User: The target is the probable chemoreceptor glutamine deamidase CheD from Caldinitratiruptor microaerophilus.

Target sequence: MASGLRTVEVRMGQFRASRDAEVALETSSLGSCVAVALYDPEARVAGLCHILLDRESRFPGGVPERCADFAIPAALAEMVTLGASPERVVAHLAGGGNMFRGVTDPVYDVGSWNVAAAKEVLEALGIPVVTEDVGGSSPRRLRIEVATGHTSVHFPAGRGGA

Starting minibinder: MLEELPVLEFDGKEYRVTIEIRRNDGTPVTLTPDNIRVILASIYLALDQEGEDAAEMLEEAVLEILGLDREDVEIKVTIERLN

Backbone model:
């Protein structure tokens, strides 16, 4: 276990918040999904969302946690219960790729729509995006260490050997 | 229709996904850009599952997204790994 950190995985359609200095939050593989990591560097509270779609209202009977417009505010609210101040929170984005090979029709670029949706929600909440590693066609994972706010992007294909 | 989807890469593997759907009464199935986008996103969710149920899960998702009852349609989802 690197530096005593315990990894808490955030799978597709989930979000987590933590103030546990021994935790790192990490997504499962991001294809067209967007990871939004939220951090309050003073309170040392982290949130991580694994977003599949842009808006809750597009899902009949849906799972709102999958959507940017629900998950990001919900994660922020949970961070506030853990001692975060919304005014200090910054965001890191990763993912939003296009996994359909050899196409240019924008209907297949679900990832770009998810990135735009996440940015729209963050702007409405007043949360600046300070890093992004988005687009392209390579799956990746986003990790954030709760104690430090350090974020990193990994490729899931290197799991056992990475 | 979604019958001619491009080859999809997921987790280092290639897939051909086909989605065939028709109403039993012959009226057309109308797809909006939003519905298409949600259906395409649901393919990733289905492929992310570790079980053998991905095609059935995607059928159920498509019906829910389009607001269709299974008794009113013919639907067939095929997920073929191409290696």
């Amino acid at each position: 276990m690197a530096s005593g950190l315990r990894t808490v995985e955030v799978r597709m359609g989930q979000f987590r918040a933590s103030r546990d200095a021994e935790v790192a939050l990490e997504t499962s593989s991001l294809g067209s999904c967007v990871a939004v990591a939220l951090y309050d560097p003073e309170a040392r509270v982290a949130g991580l969302c694994h977003i599949l779609l842009d808006r809750e209202s597009r899902f009949p009977g849906g799972v709102p946690e999958r959507c940017a417009d629900f998950a990001i505010p919900a994660a922020l609210a949970e961070m506030v219960t853990l001692g975060a101040s919304p005014e200090r929170v910054v965001a890191h984005l990763a993912g939003g790729g296009n996994m359909f090979r050899g196409v240019t029709d924008p209907v297949y670029d679900v990832g770009s729509w998810n990135v735009a949706a996440a940015k729209e929600v963050l702007e409405a909440l007043g949360i600046p995006v300070v890093t992004e590693d988005v687009g392209g066609s390579s799956p990746r994972r986003l990790r954030i260490e709760v104690a430090t706010g350090h974020t990193s992007v990994h490729f899931p294909a290197g799991r056992g050997g990475a | 229709m979604l019958e001619e989807l491009p080859v999809l890469e997921f987790d280092g593997k290639e897939y051909r996904v086909t989605i065939e759907i028709r109403r039993n009464d012959g009226t057309p199935v109308t797809l909006t850009p939003d519905n298409i986008r949600v259906i395409l996103a649901s393919i990733y969710l289905a492929l992310d599952q570790e079980g053998e149920d991905a095609a059935e899960m995607l059928e159920e998702a498509v019906l829910e997204i389009l607001g269709l009852d299974r008794e009113d349609v013919e639907i067939k989802v095929t997920i073929e790994r191409l290696n």

Model: All structures and binding effects here are computed predictions, not measurements.

User: In the first round, does D34H/A41G/D48R improve binding, or is it a liability?

Model: It's a large predicted liability. In the starting binder, D34 and D48 form salt bridges with target R58 and R11, while A41 sits against target L52 and L53. The variant has no reliable pose, so its contacts are unknown. Lost charge pairing or a helix loosened by glycine could be responsible, but the effects can't be separated.

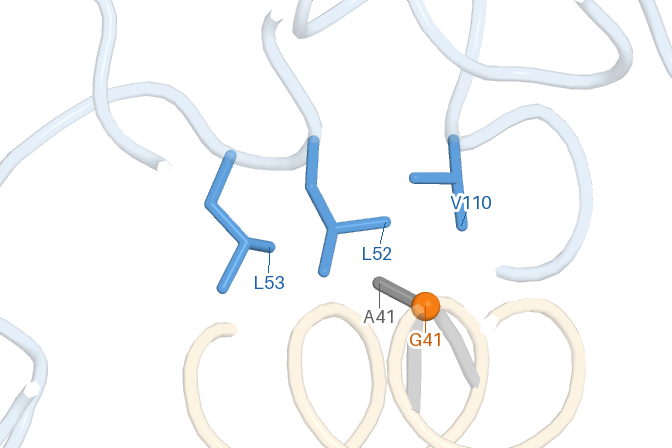
A41G is overlaid on the starting pose, with the old residue in gray, the new in orange, and target L52, L53 and V110 in blue. Throughout, dashed lines are the polar contacts of just the one model drawn; the discussion ignores those that don't recur across predictions.

User: Does E9Y weaken or strengthen binding?

Model: Neither; predicted binding is steady, so the start remains the running best. Binder E9 hydrogen-bonds to target M99 backbone to backbone, which tyrosine also does. The ring adds packing against target M99 and P139, to no evident benefit.

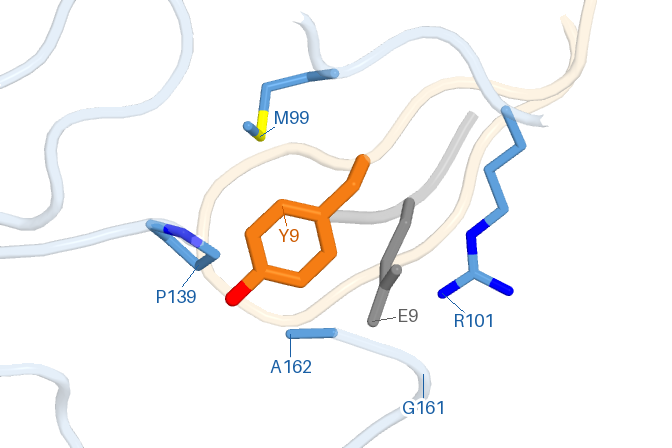
E9Y is shown with target M99, R101 and P139.

User: Weaker or stronger: the binder with L5M/L8K/E14L?

Model: Weaker, by prediction. Binder L5 only grazes target Y108, but L8 rests on target F100 and E14 pairs with target R101. The variant can't be placed with confidence. Putting a charge against an aromatic patch and removing a salt bridge are both plausible costs.

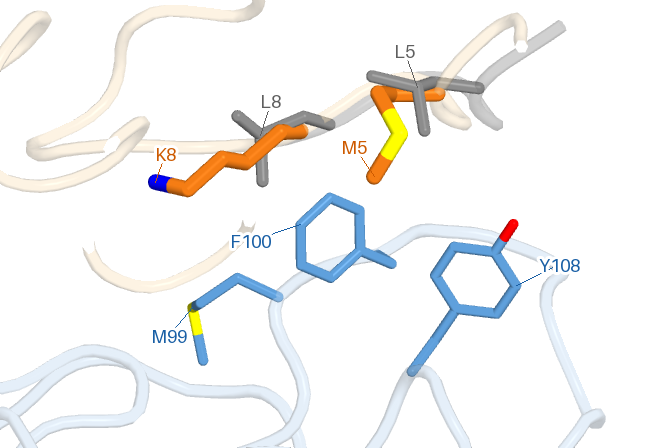
L8K and L5M are shown with target M99, F100 and Y108.

User: Does the D48A variant retain, exceed or fall short of the running best's binding?

Model: It's predicted to retain it, and isn't carried forward. Alanine gives up the salt bridge to target R11 but still touches target M12, suggesting that this charge pair contributes little.

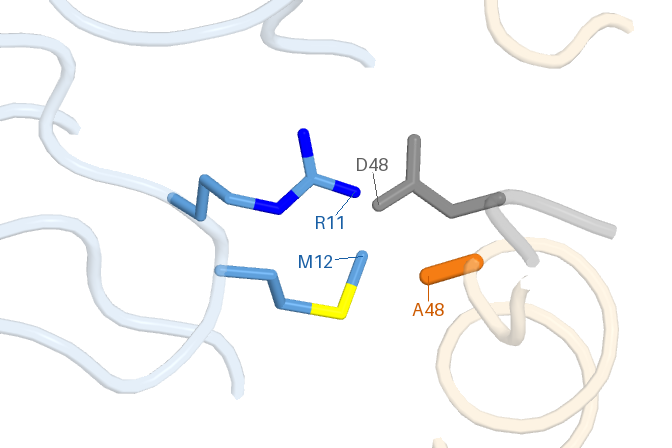
D48A is shown with target R11 and M12.

User: Quick check on I36M/E64Q: gain, loss or wash?

Model: A predicted gain, and this becomes the running best. On the binder's first helix, I36 touches target V107, and the longer, flexible methionine reaches target Y108 too. On the second helix, Q64 meets target P60 just as glutamate does. Wider hydrophobic coverage may explain the gain, though neither substitution is tested alone.

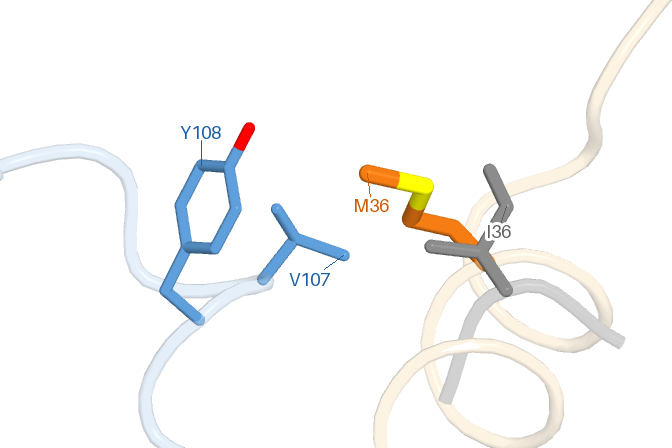
I36M is shown with target V107 and Y108.

User: Good or bad for binding: N35Q?

Model: Neither, in the prediction, so N35 stays. Although this position is on the first helix, neither amide makes lasting contact with the target. Binder R37 loses its salt bridge to target D54 without apparent cost.

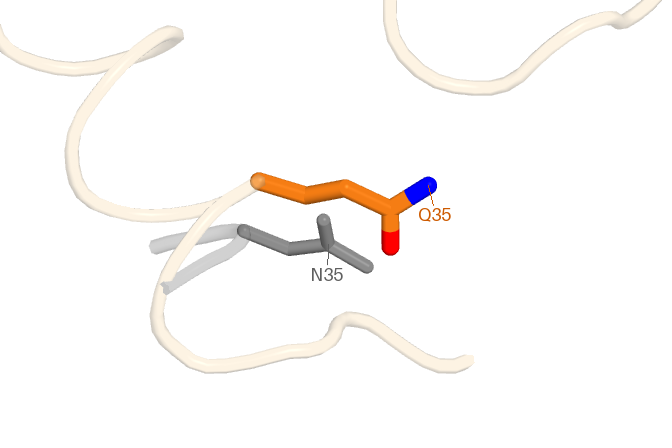
N35Q is shown with no target residue near enough to draw.

User: Does Y44F improve binding, or is it a liability?

Model: It greatly improves predicted binding and joins the running best. Y44, on the binder's first helix, lies against target S32, M99 and F100. Phenylalanine keeps the contacts with M99 and F100. Elsewhere, binder E9 gains packing with target M99, while binder Q64 and I65 leave target P60. Removing the hydroxyl probably avoids burying a polar group on a greasy surface.

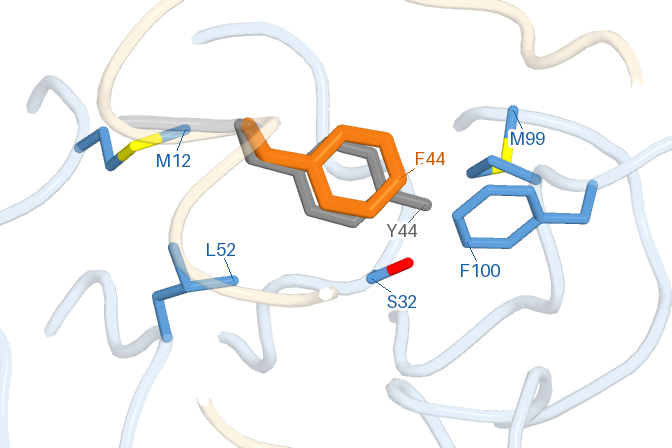
Y44F is shown with target M12, S32, L52, M99 and F100.

User: Does D11E weaken or strengthen binding?

Model: It sharply weakens predicted binding and is dropped. D11 sits in a binder loop with no persistent target contact, and the variant yields no trustworthy pose. The contacts don't explain this result. Perhaps the loop's shape depends on the shorter side chain.

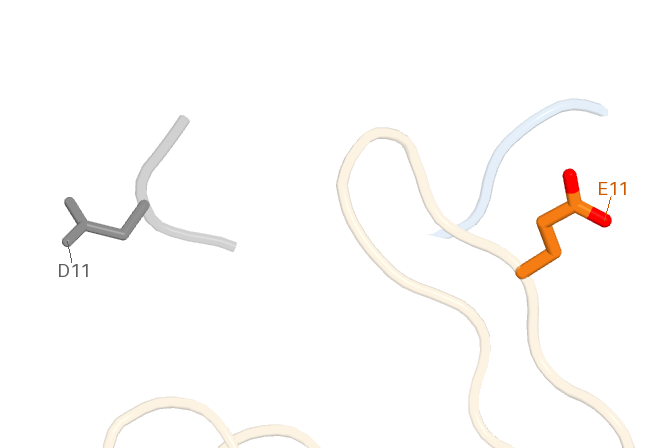
D11E is overlaid on the running best's pose, with no target residue close enough to draw.

User: Weaker or stronger with E14I/D34S/D48R?

Model: Much weaker, as modelled. Binder E14, D34 and D48 lose their salt bridges to target R101, R58 and R11, respectively. I14 still touches target R101, S34 hydrogen-bonds to target R58, and R48 bonds to the backbone of target M12. Since D48A is tolerated earlier, the likelier costs are the other lost acids or the added positive charge facing an arginine-rich surface.

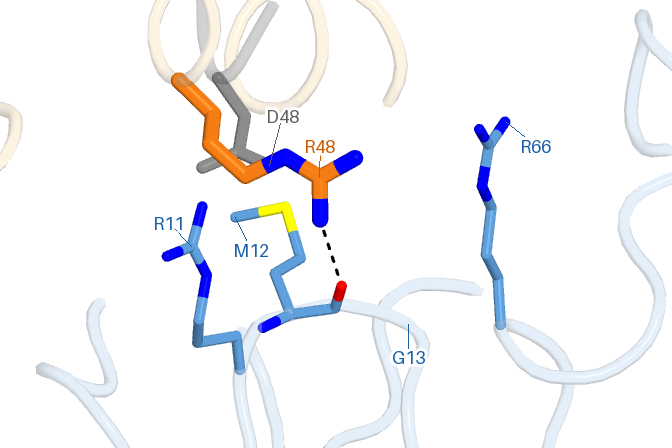
D48R is shown with target R11, M12, G13 and R66.

User: Does D11E/L45W retain, exceed or fall short of the running best's binding?

Model: It falls far short in the prediction. L45, on the binder's first helix, leans on target R66, and the variant has no dependable pose to compare. D11E alone already causes a large loss, so this round says little about the tryptophan.

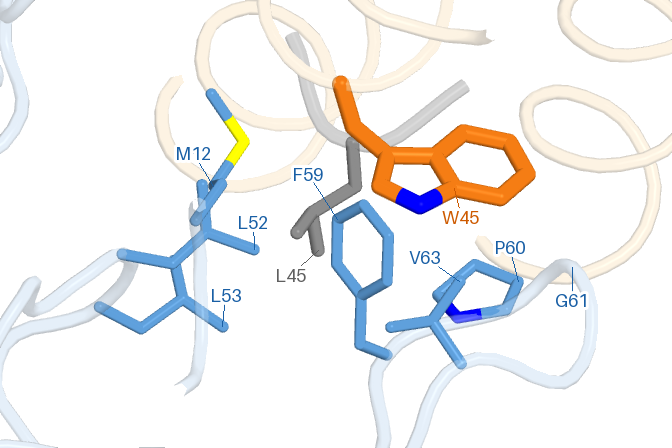
L45W is shown with target M12, L52, F59 and V63.

User: P6Y/E9H: gain, loss or wash?

Model: A large predicted loss. Binder P6 nestles among target F100, V103 and Y108, whereas tyrosine reaches only F100. Binder H9 keeps the backbone bond to target M99 but lacks E9's salt bridge to target R159. The neutral E9Y result points toward the loss of the rigid loop proline, though that comparison comes from an earlier design.

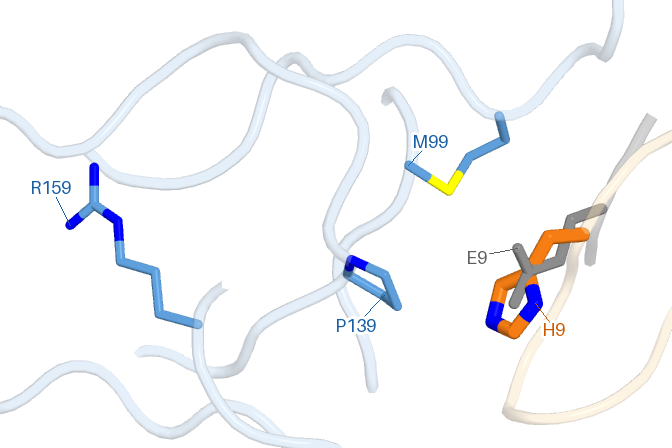
E9H is shown with target M99, P139 and R159.

User: Good or bad for binding: F44L?

Model: Very bad, by prediction. Leucine touches target L52 and M99 but loses phenylalanine's contact with target F100. Binder V7 and E9 also lose packing, and D48 loses its salt bridge. Hydrophobicity alone seems insufficient here: the site appears to prefer the reach and flat face of an aromatic ring.

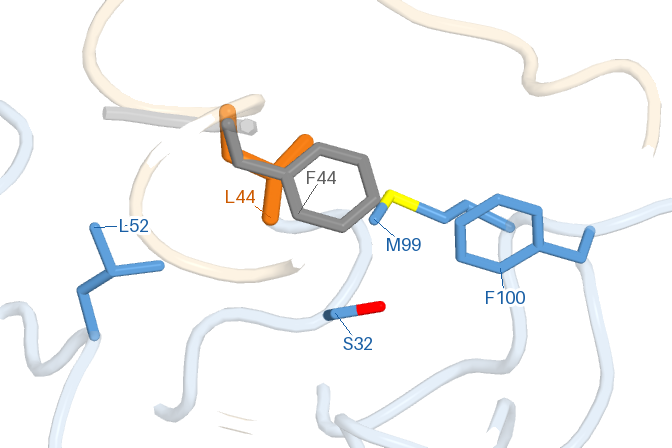
F44L is shown with target S32, L52, M99 and F100.

User: Does L5S/L40R improve binding, or is it a liability?

Model: It's a severe predicted liability. Binder position 5 only brushes the target either way. Binder L40, however, fits among target F100, V107, Y108 and V110. Arginine hydrogen-bonds to the backbone of target V107 but loses F100 and V110, and binder M36 slips off V107. A charge in this hydrophobic patch is the likelier cause, though it isn't isolated.

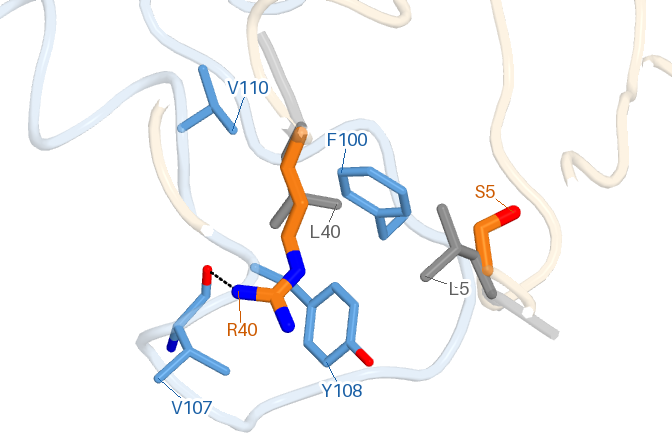
L40R and L5S are shown with target F100, V107, Y108 and V110.

User: Does E3K/E4I/L45W weaken or strengthen binding?

Model: It strengthens predicted binding, and all three enter the running best. Where binder L45 touches only target R66, tryptophan spans target M12, L52, V63 and R66. Binder positions 3 and 4 hardly meet the target before or after. Binder Q64 gains target F59, while binder P6 loses target V103 and Y108. The broad indole is a plausible source of the gain, but the other substitutions may contribute.

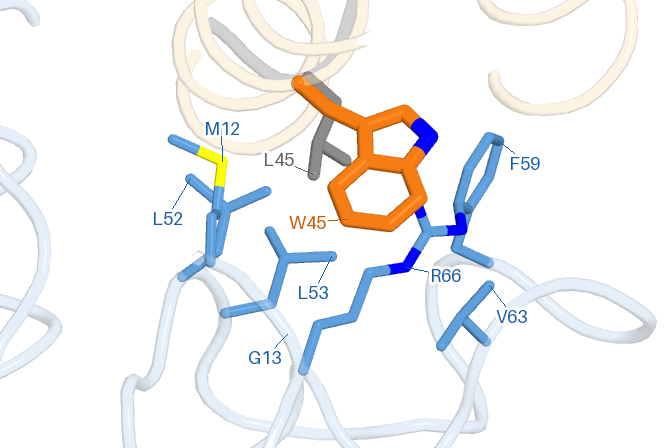
L45W is shown with target M12, L52, V63 and R66.

User: Weaker or stronger with L40A?

Model: Weaker in the model, so L40 stays. Alanine still touches target F100 but no longer reaches target Y108 or V110, and the binder's second helix trades contacts with target F59 for P60. Together with the arginine variant, this suggests that the position needs nonpolar bulk.

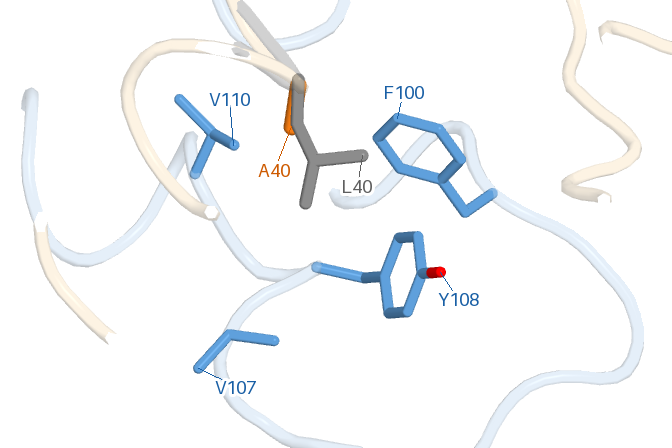
L40A is shown with target F100, V107, Y108 and V110.

User: Does V7W/L8W/W45F retain, exceed or fall short of the running best's binding?

Model: It's predicted to fall far short. On the binder's second strand, V7 makes a backbone bond with target R101 and L8 lies against target F100. No convincing pose emerges for the variant. Adjacent tryptophans might crowd that strand, and phenylalanine might cover less of W45's site, but no single substitution can be blamed.

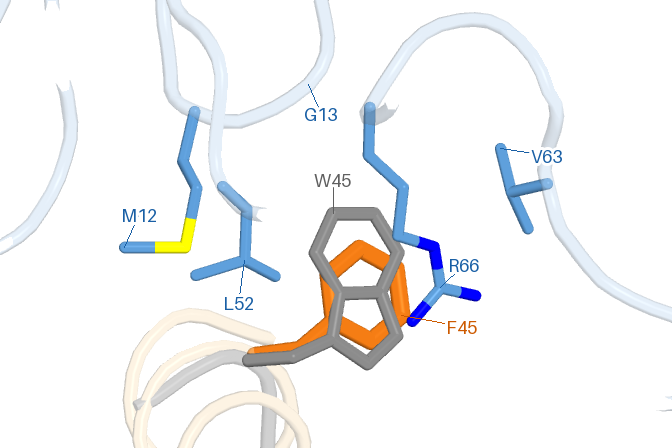
W45F is shown with target M12, L52, V63 and R66.

User: Which design is best overall?

Model: The one carrying E3K/E4I/I36M/Y44F/L45W/E64Q. It has a confidently modelled interface and is predicted to bind far better than the start.

Final sequence: MLKILPVLEFDGKEYRVTIEIRRNDGTPVTLTPDNMRVILASIFWALDQEGEDAAEMLEEAVLQILGLDREDVEIKVTIERLN

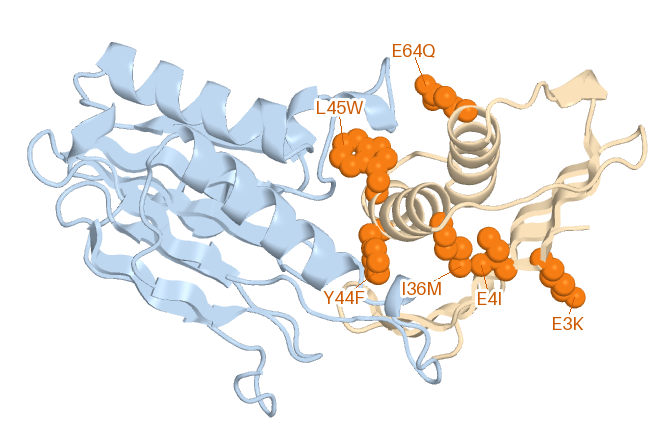
The final complex shows the target in pale blue and the binder in pale orange, with substituted side chains as orange spheres.

User: What does this target want from a binder?

Model: The predictions favor a hydrophobic face on the binder's first helix. The clearest evidence is for phenylalanine at 44, against target M99 and F100, and leucine at 40, against target F100, Y108 and V110. Methionine at 36 and tryptophan at 45 widen that face, though each arrives with other substitutions. Binder A41 sits within it, against target L52 and L53.

Alongside, the favored design pairs the backbone of binder V7 and E9 with target R101 and M99, while binder P6 and L8 cover target F100. Acids such as binder E9 and D34 meet the surrounding target arginines, although the one at 48 appears dispensable.

The predictions argue against shrinking position 40, using leucine or tyrosine at 44, or lengthening binder D11, despite its lack of steady contact. Less certainly, because the evidence comes from combined substitutions, they also disfavor positive charge at 8 or 40, replacing P6, crowding the second strand and removing several interface acids at once.